# Refining a minibinder against a MerR family regulator

The target is a bacterial DNA-binding transcriptional regulator of the MerR family, or possibly one domain of it.

Target sequence: MSADKKEHFGISDLSKEFGITARTLRHYEDEGLLKPERRGSQRLYTAGDRVRLILILRGRAVGFSIPEIKEIITLYNQPTGVQAQRKLLLEKVETRRKLLLEKMSDLKHMLGELDALEKRVKNDAPSRKGTNRKRAPKRR

The site is largely helical, with nonpolar residues lying among charged ones. The binder is a 67-residue miniprotein that meets it mainly with helices 1 and 4.

Starting binder: MEKIKVSDEKQAFMALFYYMNPPSGSSEEEYEKLKDNKEPTVEELREVFGPFLTEDEFDSLIEFLKE

Backbone model:
Amino acid sequence: MSADKKEHFGISDLSKEFGITARTLRHYEDEGLLKPERRGSQRLYTAGDRVRLILILRGRAVGFSIPEIKEIITLYNQPTGVQAQRKLLLEKVETRRKLLLEKMSDLKHMLGELDALEKRVKNDAPSRKGTNRKRAPKRR
Amino acid sequence: MEKIKVSDEKQAFMALFYYMNPPSGSSEEEYEKLKDNKEPTVEELREVFGPFLTEDEFDSLIEFLKE
């Protein structure tokens, strides 16, 4: 009979391990994403909390917001069919993709505006004094 | 050869956990064998999740699945 091992992690343990602040961990608790036990003033995170944290951080890395991550995790905690869960996750991925593509289009537009600005500035670069060119009026 | 009895909730969590990890050399075939297995061995779980996790993180996953 093996001894019952329970690993508990303090807030500073997880903060150091994952390179995040204690404030971020408390924020995840406030959002209901992590549910550490309280022992006096200390938060005790379990192995399950640690695994949930890994999942949260991965979701953020691929671009999901905290409300989206909460919705995804809540969906997977419900006794729904695996195909229904998969379908809803794919819908959220597609929604996020569309938003990212819109942002990329906006960035491309802004880069084009910077290119145009740069060309106008370079064409008006200071090089000689006193040249003042008048445009001839169009002839008819 | 330790087998772990995985509840339906934990099985759904494993699927989500697999989807969210970065692409790696781990086999999609190995996950496909795992996703409907309610009593995987630790070795089967390591084949799928080990490439994504440190040893300590994998140990935490195993502890979580046993809860």
């Amino acid at each position: 009979m093996s001894a019952d091992k329970k690993e508990h992690f303090g807030i500073s343990d997880l903060s150091k391990e994952f390179g995040i602040t204690a404030r971020t961990l408390r924020h995840y608790e406030d959002e209901g994403l992590l549910k550490p036990e309280r022992r006096g003033s200390q938060r005790l995170y379990t192995a399950g909390d640690r695994v949930r944290l890994i999942l949260i951080l991965r979701g953020r890395a691929v671009g999901f917001s905290i409300p989206e991550i909460k919705e995804i995790i809540t969906l997977y905690n419900q006794p729904t069919g695996v195909q229904a869960q998969r379908k809803l996750l794919l819908e959220k991925v597609e929604t996020r993709r569309k938003l990212l593509l819109e942002k990329m289009s906006d960035l491309k537009h802004m880069l084009g505006e910077l290119d145009a600005l740069e060309k106008r500035v370079k064409n008006d670069a200071p090089s000689r004094k006193g040249t003042n060119r008048k445009r001839a009026p169009k002839r008819r | 050869m330790e087998k772990i009895k995985v509840s339906d909730e934990k099985q759904a969590f494993m699927a989500l956990f697999y989807y969210m990890n970065p692409p790696s050399g781990s086999s999609e075939e190995e996950y496909e064998k795992l996703k409907d297995n309610k009593e995987p061995t630790v070795e089967e779980l390591r084949e799928v999740f080990g490439p994504f996790l440190t040893e300590d993180e994998f140990d935490s996953l195993i502890e979580f699945l046993k809860e």

All structures and binding effects here are computed estimates that only experiments could confirm. Each step makes swaps in the reference, the best binder so far, and is compared with it.

## Step 1: F13K, M20W, E67L

Binder Phe13 rests on target Val51 and Leu55, Met20 on target Leu55, Phe64 and Ile72, and Glu67 grazes target Thr46 and Gly48. The swaps bring a large predicted loss and no reliable binding pose, so the starting design remains the reference. Lysine probably puts a charge on nonpolar surface, and tryptophan may be too bulky.

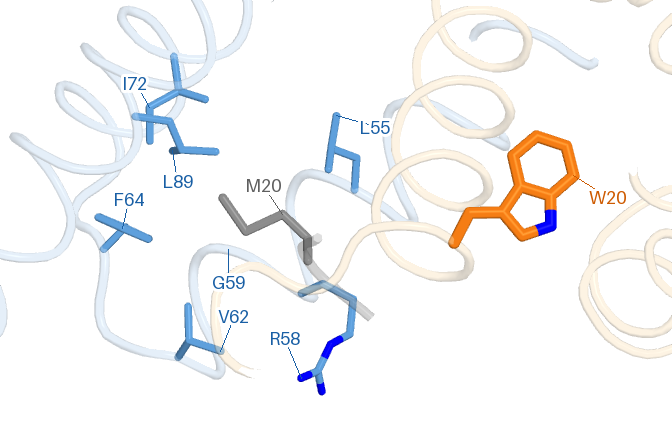
M20W overlaid on the reference pose near target Leu55, Phe64 and Ile72, with the old side chain gray, the new one orange and target residues blue. The close-ups each come from a single predicted structure, whose polar contacts are dashed; the discussion ignores those that don't recur across predictions.

## Step 2: A12L, E57W

Binder Ala12 brushes target Tyr76 and Gln85, while Glu57 lies against target Ile54, near the like-charged Glu17. This variant is far inferior by the score and is dropped. Its placement is uncertain; either larger side chain could crowd the interface.

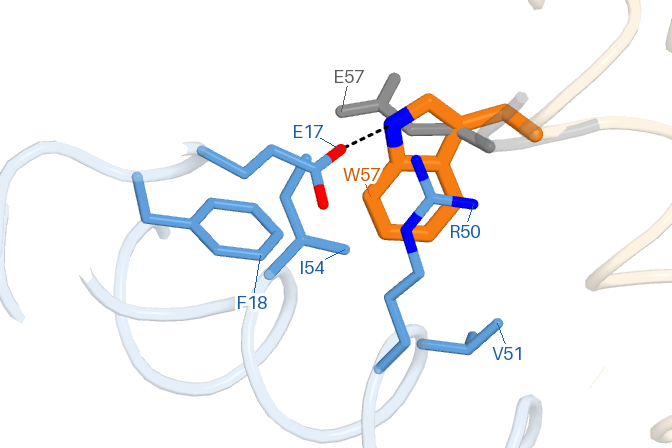
E57W beside target Glu17, Arg50 and Ile54.

## Step 3: L16Q, M20E, E57D

Binder Leu16 nestles among target Leu55, Ile72, Ile73 and Tyr76. Met20 shares that patch, and Glu57 faces target Glu17. The modelled interaction gets much weaker, and the reference stays. No dependable pose emerges, plausibly because polar groups replace two hydrophobic anchors while aspartate preserves the repulsion.

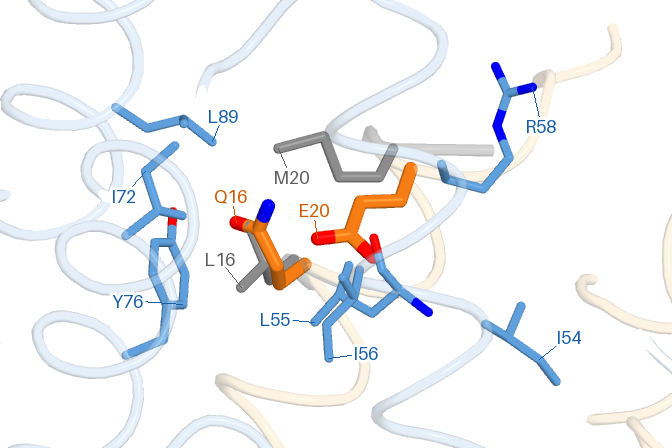
M20E and L16Q overlaid on the reference pose near target Leu55, Ile72 and Tyr76.

## Step 4: A12N, N37D, D56S

Binder Ala12 only skims target Tyr76 and Gln85, Asn37 has no lasting contact, and the backbone of Asp56 hydrogen-bonds to target Arg50. The result is a predicted gain, and this variant becomes the reference.

Asn12 packs against target Tyr76 and bonds to the backbone of Gln78. Ser56 adds a side-chain hydrogen bond to target Arg50, while Asp37 stays clear of the interface. Either new bond could help, since small polar groups can reach a partner without adding much bulk.

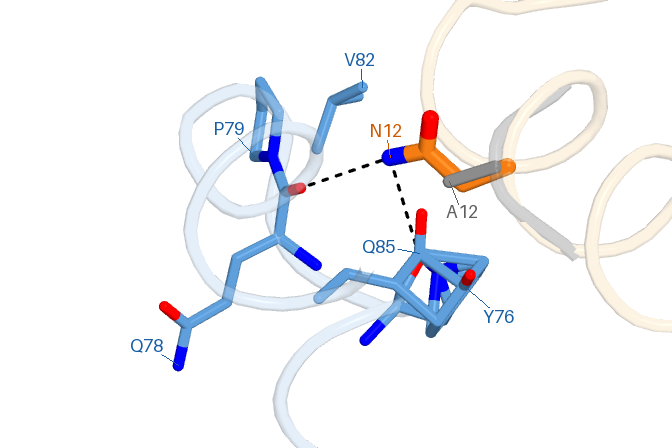
A12N near target Tyr76, Gln78 and Gln85.

## Step 5: S27G, K38P, E57Q

Binder Ser27 and Lys38 make no steady contact, and Glu57 touches target Ile54 close to Glu17. The combination is predicted to stabilize the complex and is carried forward.

Gln57 hydrogen-bonds to target Glu17 and lies against Arg50 and Ile54. An amide of the same length as the acid likely turns repulsion into attraction. Gly27 and Pro38 remain off the interface but could contribute through the fold.

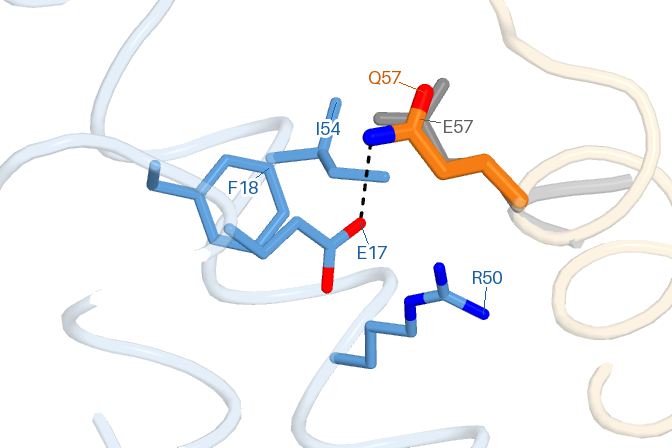
E57Q with target Glu17, Arg50 and Ile54.

## Step 6: N12Q, L16F, L61I

In this reference, binder Asn12 touches target Tyr76 and bonds to Gln85. Leu16 sits in its hydrophobic patch, and Leu61 meets target Val51. The variant underperforms badly in silico and is set aside.

Gln12 loses the hydrogen bond, and Ile61 still meets target Val51. Phe16 reaches target Leu89 but gives up Leu55 and Ile73, suggesting that a flat ring fits poorly where the branched leucine sat.

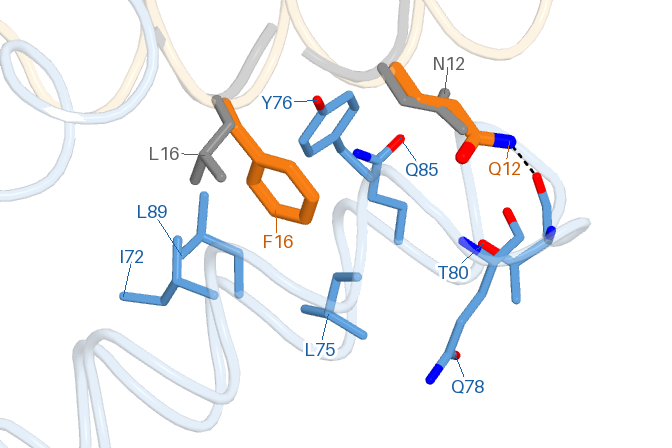
L16F and N12Q near target Ile72, Tyr76, Gln85 and Leu89.

## Step 7: L16K, Q57T, S60G

Binder Leu16 contacts the patch around target Ile72, Gln57 bonds to target Glu17, and Ser60 touches target Ala47 and bonds to Arg50. These swaps are predicted to destabilize the complex severely, leaving the reference unchanged. Without a trustworthy pose, the suspects are a buried lysine, a threonine too short for its partner and a missing serine hydroxyl.

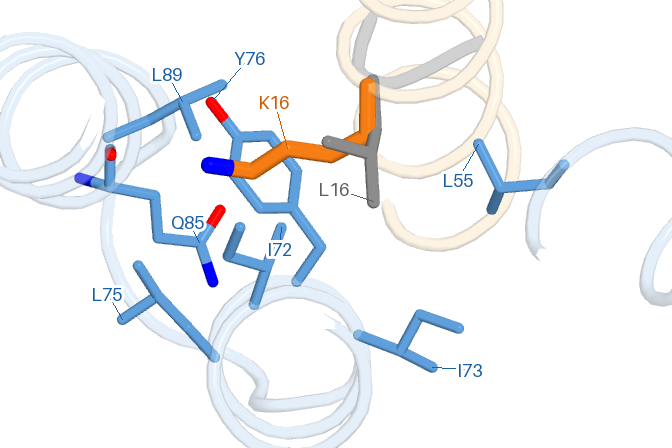
L16K overlaid on the reference pose among target Leu55, Ile72, Ile73 and Tyr76.

## Step 8: A15R, G25P

Binder Ala15 lightly touches target Tyr76, and Gly25 has no stable contact. The pair outperforms the reference in silico and replaces it.

Arg15 only grazes target Val82, and Pro25 stays off the interface. Binder Tyr19 gains target Tyr76, while Phe17 loses target Val51. These shifts do not clearly explain the gain, although proline might stiffen the binder.

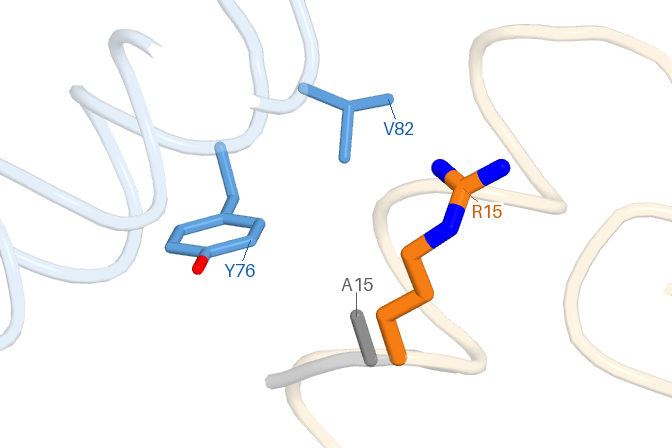
A15R near target Tyr76 and Val82.

## Step 9: N12A, R15A, S56D

Binder Asn12 now simply rests on target Tyr76, Arg15 grazes target Val82, and Ser56 bonds to target Arg50. Restoring their starting residues gives a predicted loss, so the reference stands.

Ala12 still touches target Tyr76, and Ala15 has no steady partner. Asp56 keeps only the backbone bond to target Arg50, and Gln57 slips off that arginine. A looser hold there may explain the loss.

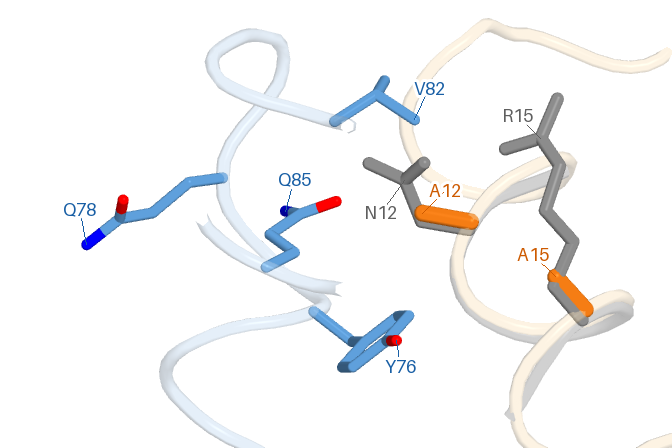
N12A and R15A near target Tyr76, Val82 and Gln85.

## Step 10: R15N, S56K, E63K

Binder Arg15 skims target Val82, Ser56 bonds to target Arg50, and Glu63 touches target Ala47 near the like-charged Glu7. The modelled interaction gets weaker, and the swaps are discarded.

Lys63 forms a salt bridge with target Glu7, but Lys56 trades the hydrogen bonds to target Arg50 for a nearby like charge. Asn15 loses its contact, and binder Tyr19 and Met20 leave target Tyr76 and Ile72, respectively. These costs apparently outweigh the bridge.

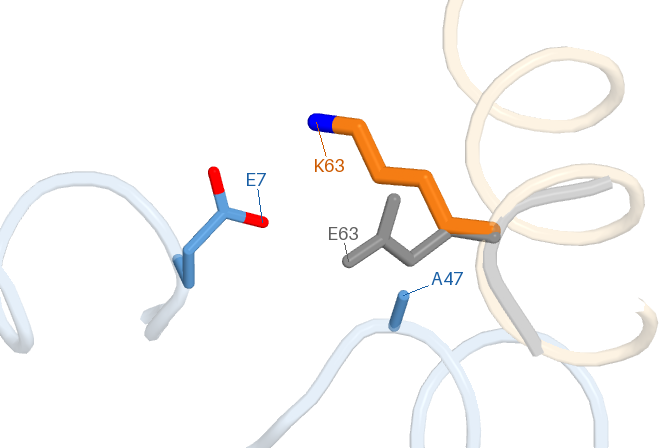
E63K beside target Glu7 and Ala47.

## Step 11: S56Q, Q57W, S60V

Binder Ser56 and Ser60 both bond to target Arg50, and Gln57 bonds to target Glu17. A large predicted loss follows, and the reference holds. The model finds no convincing pose, perhaps because bulkier side chains disrupt this close polar network.

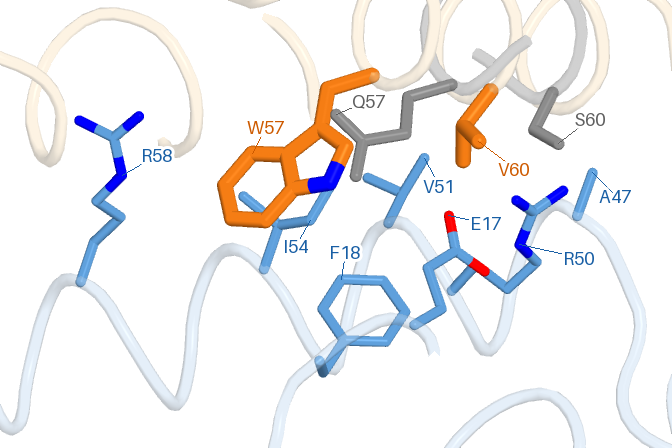
Q57W and S60V near target Glu17, Ala47, Arg50 and Ile54.

## Step 12: R15Y, S60L

Binder Arg15 has a glancing contact with target Val82, while Ser60 sits against target Ala47 and bonds to Arg50. By the score the pair is far inferior, and it is not kept. The pose is unresolved. Leucine, like glycine and valine before it, lacks serine's hydroxyl, though Tyr15 may share the blame.

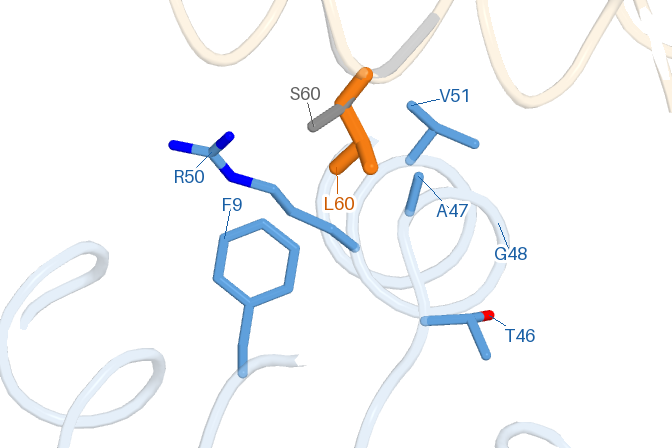
S60L overlaid on the reference pose near target Ala47, Arg50 and Val51.

## Step 13: L16M, F17Y, N21G

Binder Leu16 lies in its hydrophobic patch, Phe17 covers target Ile54 and Leu55, and Asn21 leans on target Arg58. The variant falls well below the reference in silico and is dropped.

Tyr17 bonds to the backbone of target Val51 and, through its own backbone, to Arg58. However, Met16 loses target Ile73, Met20 loses target Ile72, and Gly21 hardly reaches target Arg58. The new bonds seem not to repay the lost packing.

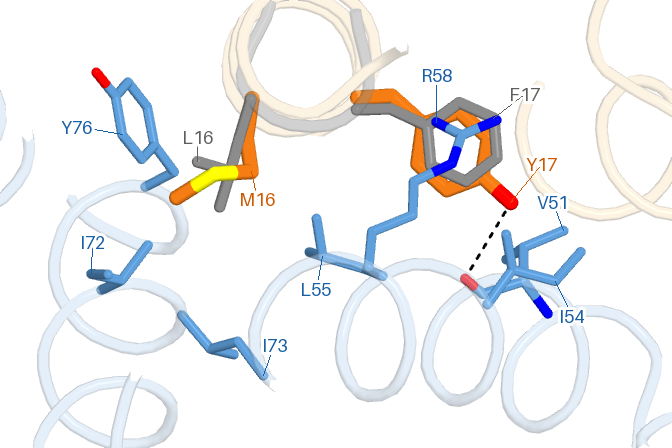
L16M and F17Y near target Val51, Leu55, Arg58 and Ile73.

## Step 14: L16F, L53F, E63K

Binder Leu16 touches target Leu55, Ile72, Ile73 and Tyr76, Leu53 meets target Ile54, and Glu63 sits by target Ala47 and Glu7. The swaps are predicted to destabilize the complex and are not retained.

Phe53 keeps its contact, and Lys63 makes no salt bridge this time. Phe16 touches only target Leu89, while binder Tyr19 and Met20 also lose contacts. As in step 6, the ring appears to unseat the hydrophobic packing.

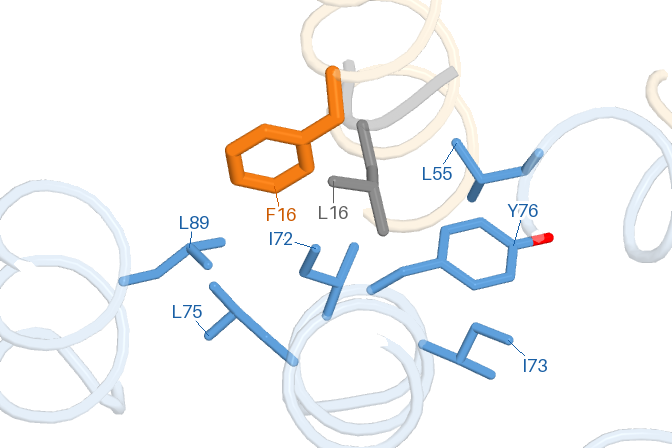
L16F near target Leu55, Ile72, Tyr76 and Leu89.

## Step 15: F13M, M20L, F64E

Binder Phe13 covers target Val51 and Leu55, and Met20 reaches target Leu55, Phe64 and Ile72. The binder's own Phe64 rests on target Gly48 and Val51. The predicted loss is large, so the reference remains. No pose is well supported. Glutamate on nonpolar surface is a likely cause, but the milder swaps may also spoil the fit.

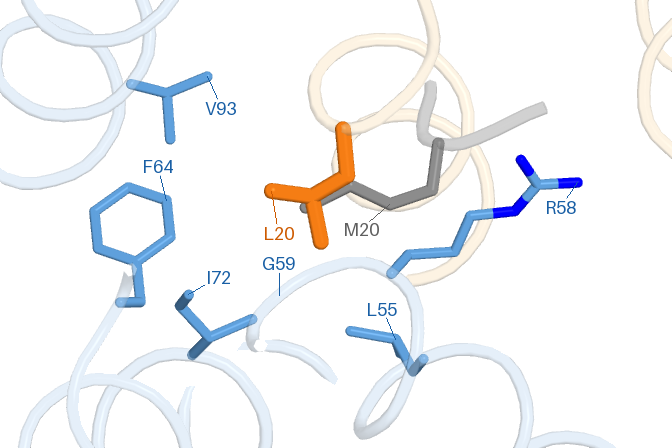
M20L near target Leu55, Phe64 and Ile72.

## Step 16: R15E, Q57N, L61F

Binder Arg15 brushes target Val82, Gln57 spans target Glu17, Arg50 and Ile54, and Leu61 meets target Val51. This set is inferior by the score and is left behind.

Glu15 gains a hydrogen bond to target Tyr76 and a salt bridge with Arg86, and Phe61 keeps target Val51. The shorter Asn57 still bonds to target Glu17 but loses Arg50. Binder Tyr19 leaves target Tyr76, and Lys35 nears the like-charged target Arg86. With such mixed changes, the cause is unclear.

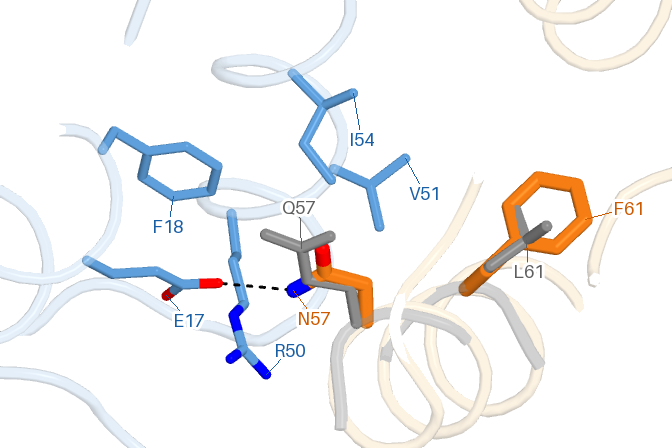
Q57N and L61F near target Glu17, Arg50, Val51 and Ile54.

## Step 17: Q57M, E63P

Binder Gln57 bonds to target Glu17, and Glu63 touches target Ala47 near Glu7. The modelled interaction weakens sharply, and the reference is kept. The binder cannot be placed with confidence. Methionine cannot donate the amide's hydrogen bond, and proline may distort helix 4.

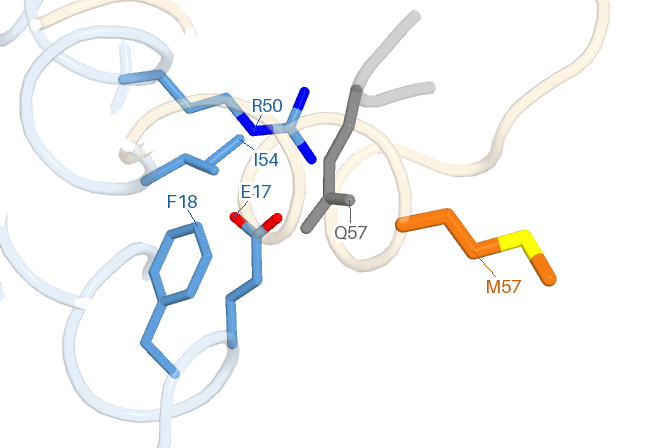
Q57M overlaid on the reference pose beside target Glu17, Arg50 and Ile54.

## What this target wants from a binder

The best design comes from step 8 and carries A12N, A15R, G25P, S27G, N37D, K38P, D56S and E57Q. It far outperforms the starting design in silico, with a confidently predicted interface.

Final binder: MEKIKVSDEKQNFMRLFYYMNPPSPSGEEEYEKLKDDPEPTVEELREVFGPFLTESQFDSLIEFLKE

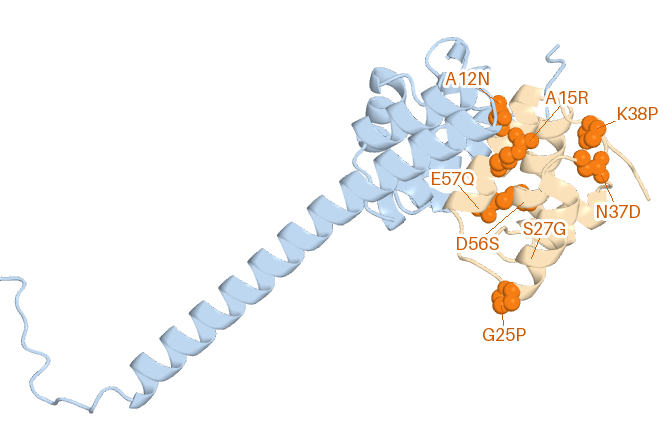
The final complex, with the target pale blue, the binder pale orange and side chains that differ from the start as orange spheres.

Because swaps always come in groups, individual preferences are inferences. The predictions favor keeping binder Phe13, Leu16, Phe17, Met20, Leu61 and Phe64 on the hydrophobic surface running from target Val51 through Leu55 to Ile72. Shape seems to matter, since every variant replacing Leu16 is a predicted loss, even with nonpolar residues. Binder Asn12 and Tyr19 flank target Tyr76, while the role of Arg15 remains unexplained.

On helix 4, the predictions favor neutral polar side chains: serines at binder positions 56 and 60 for target Arg50, and glutamine at 57 for target Glu17. They disfavor charges in the hydrophobic patch, an acid facing target Glu17, bulky groups around target Arg50, and new polar bonds that come at the expense of packing.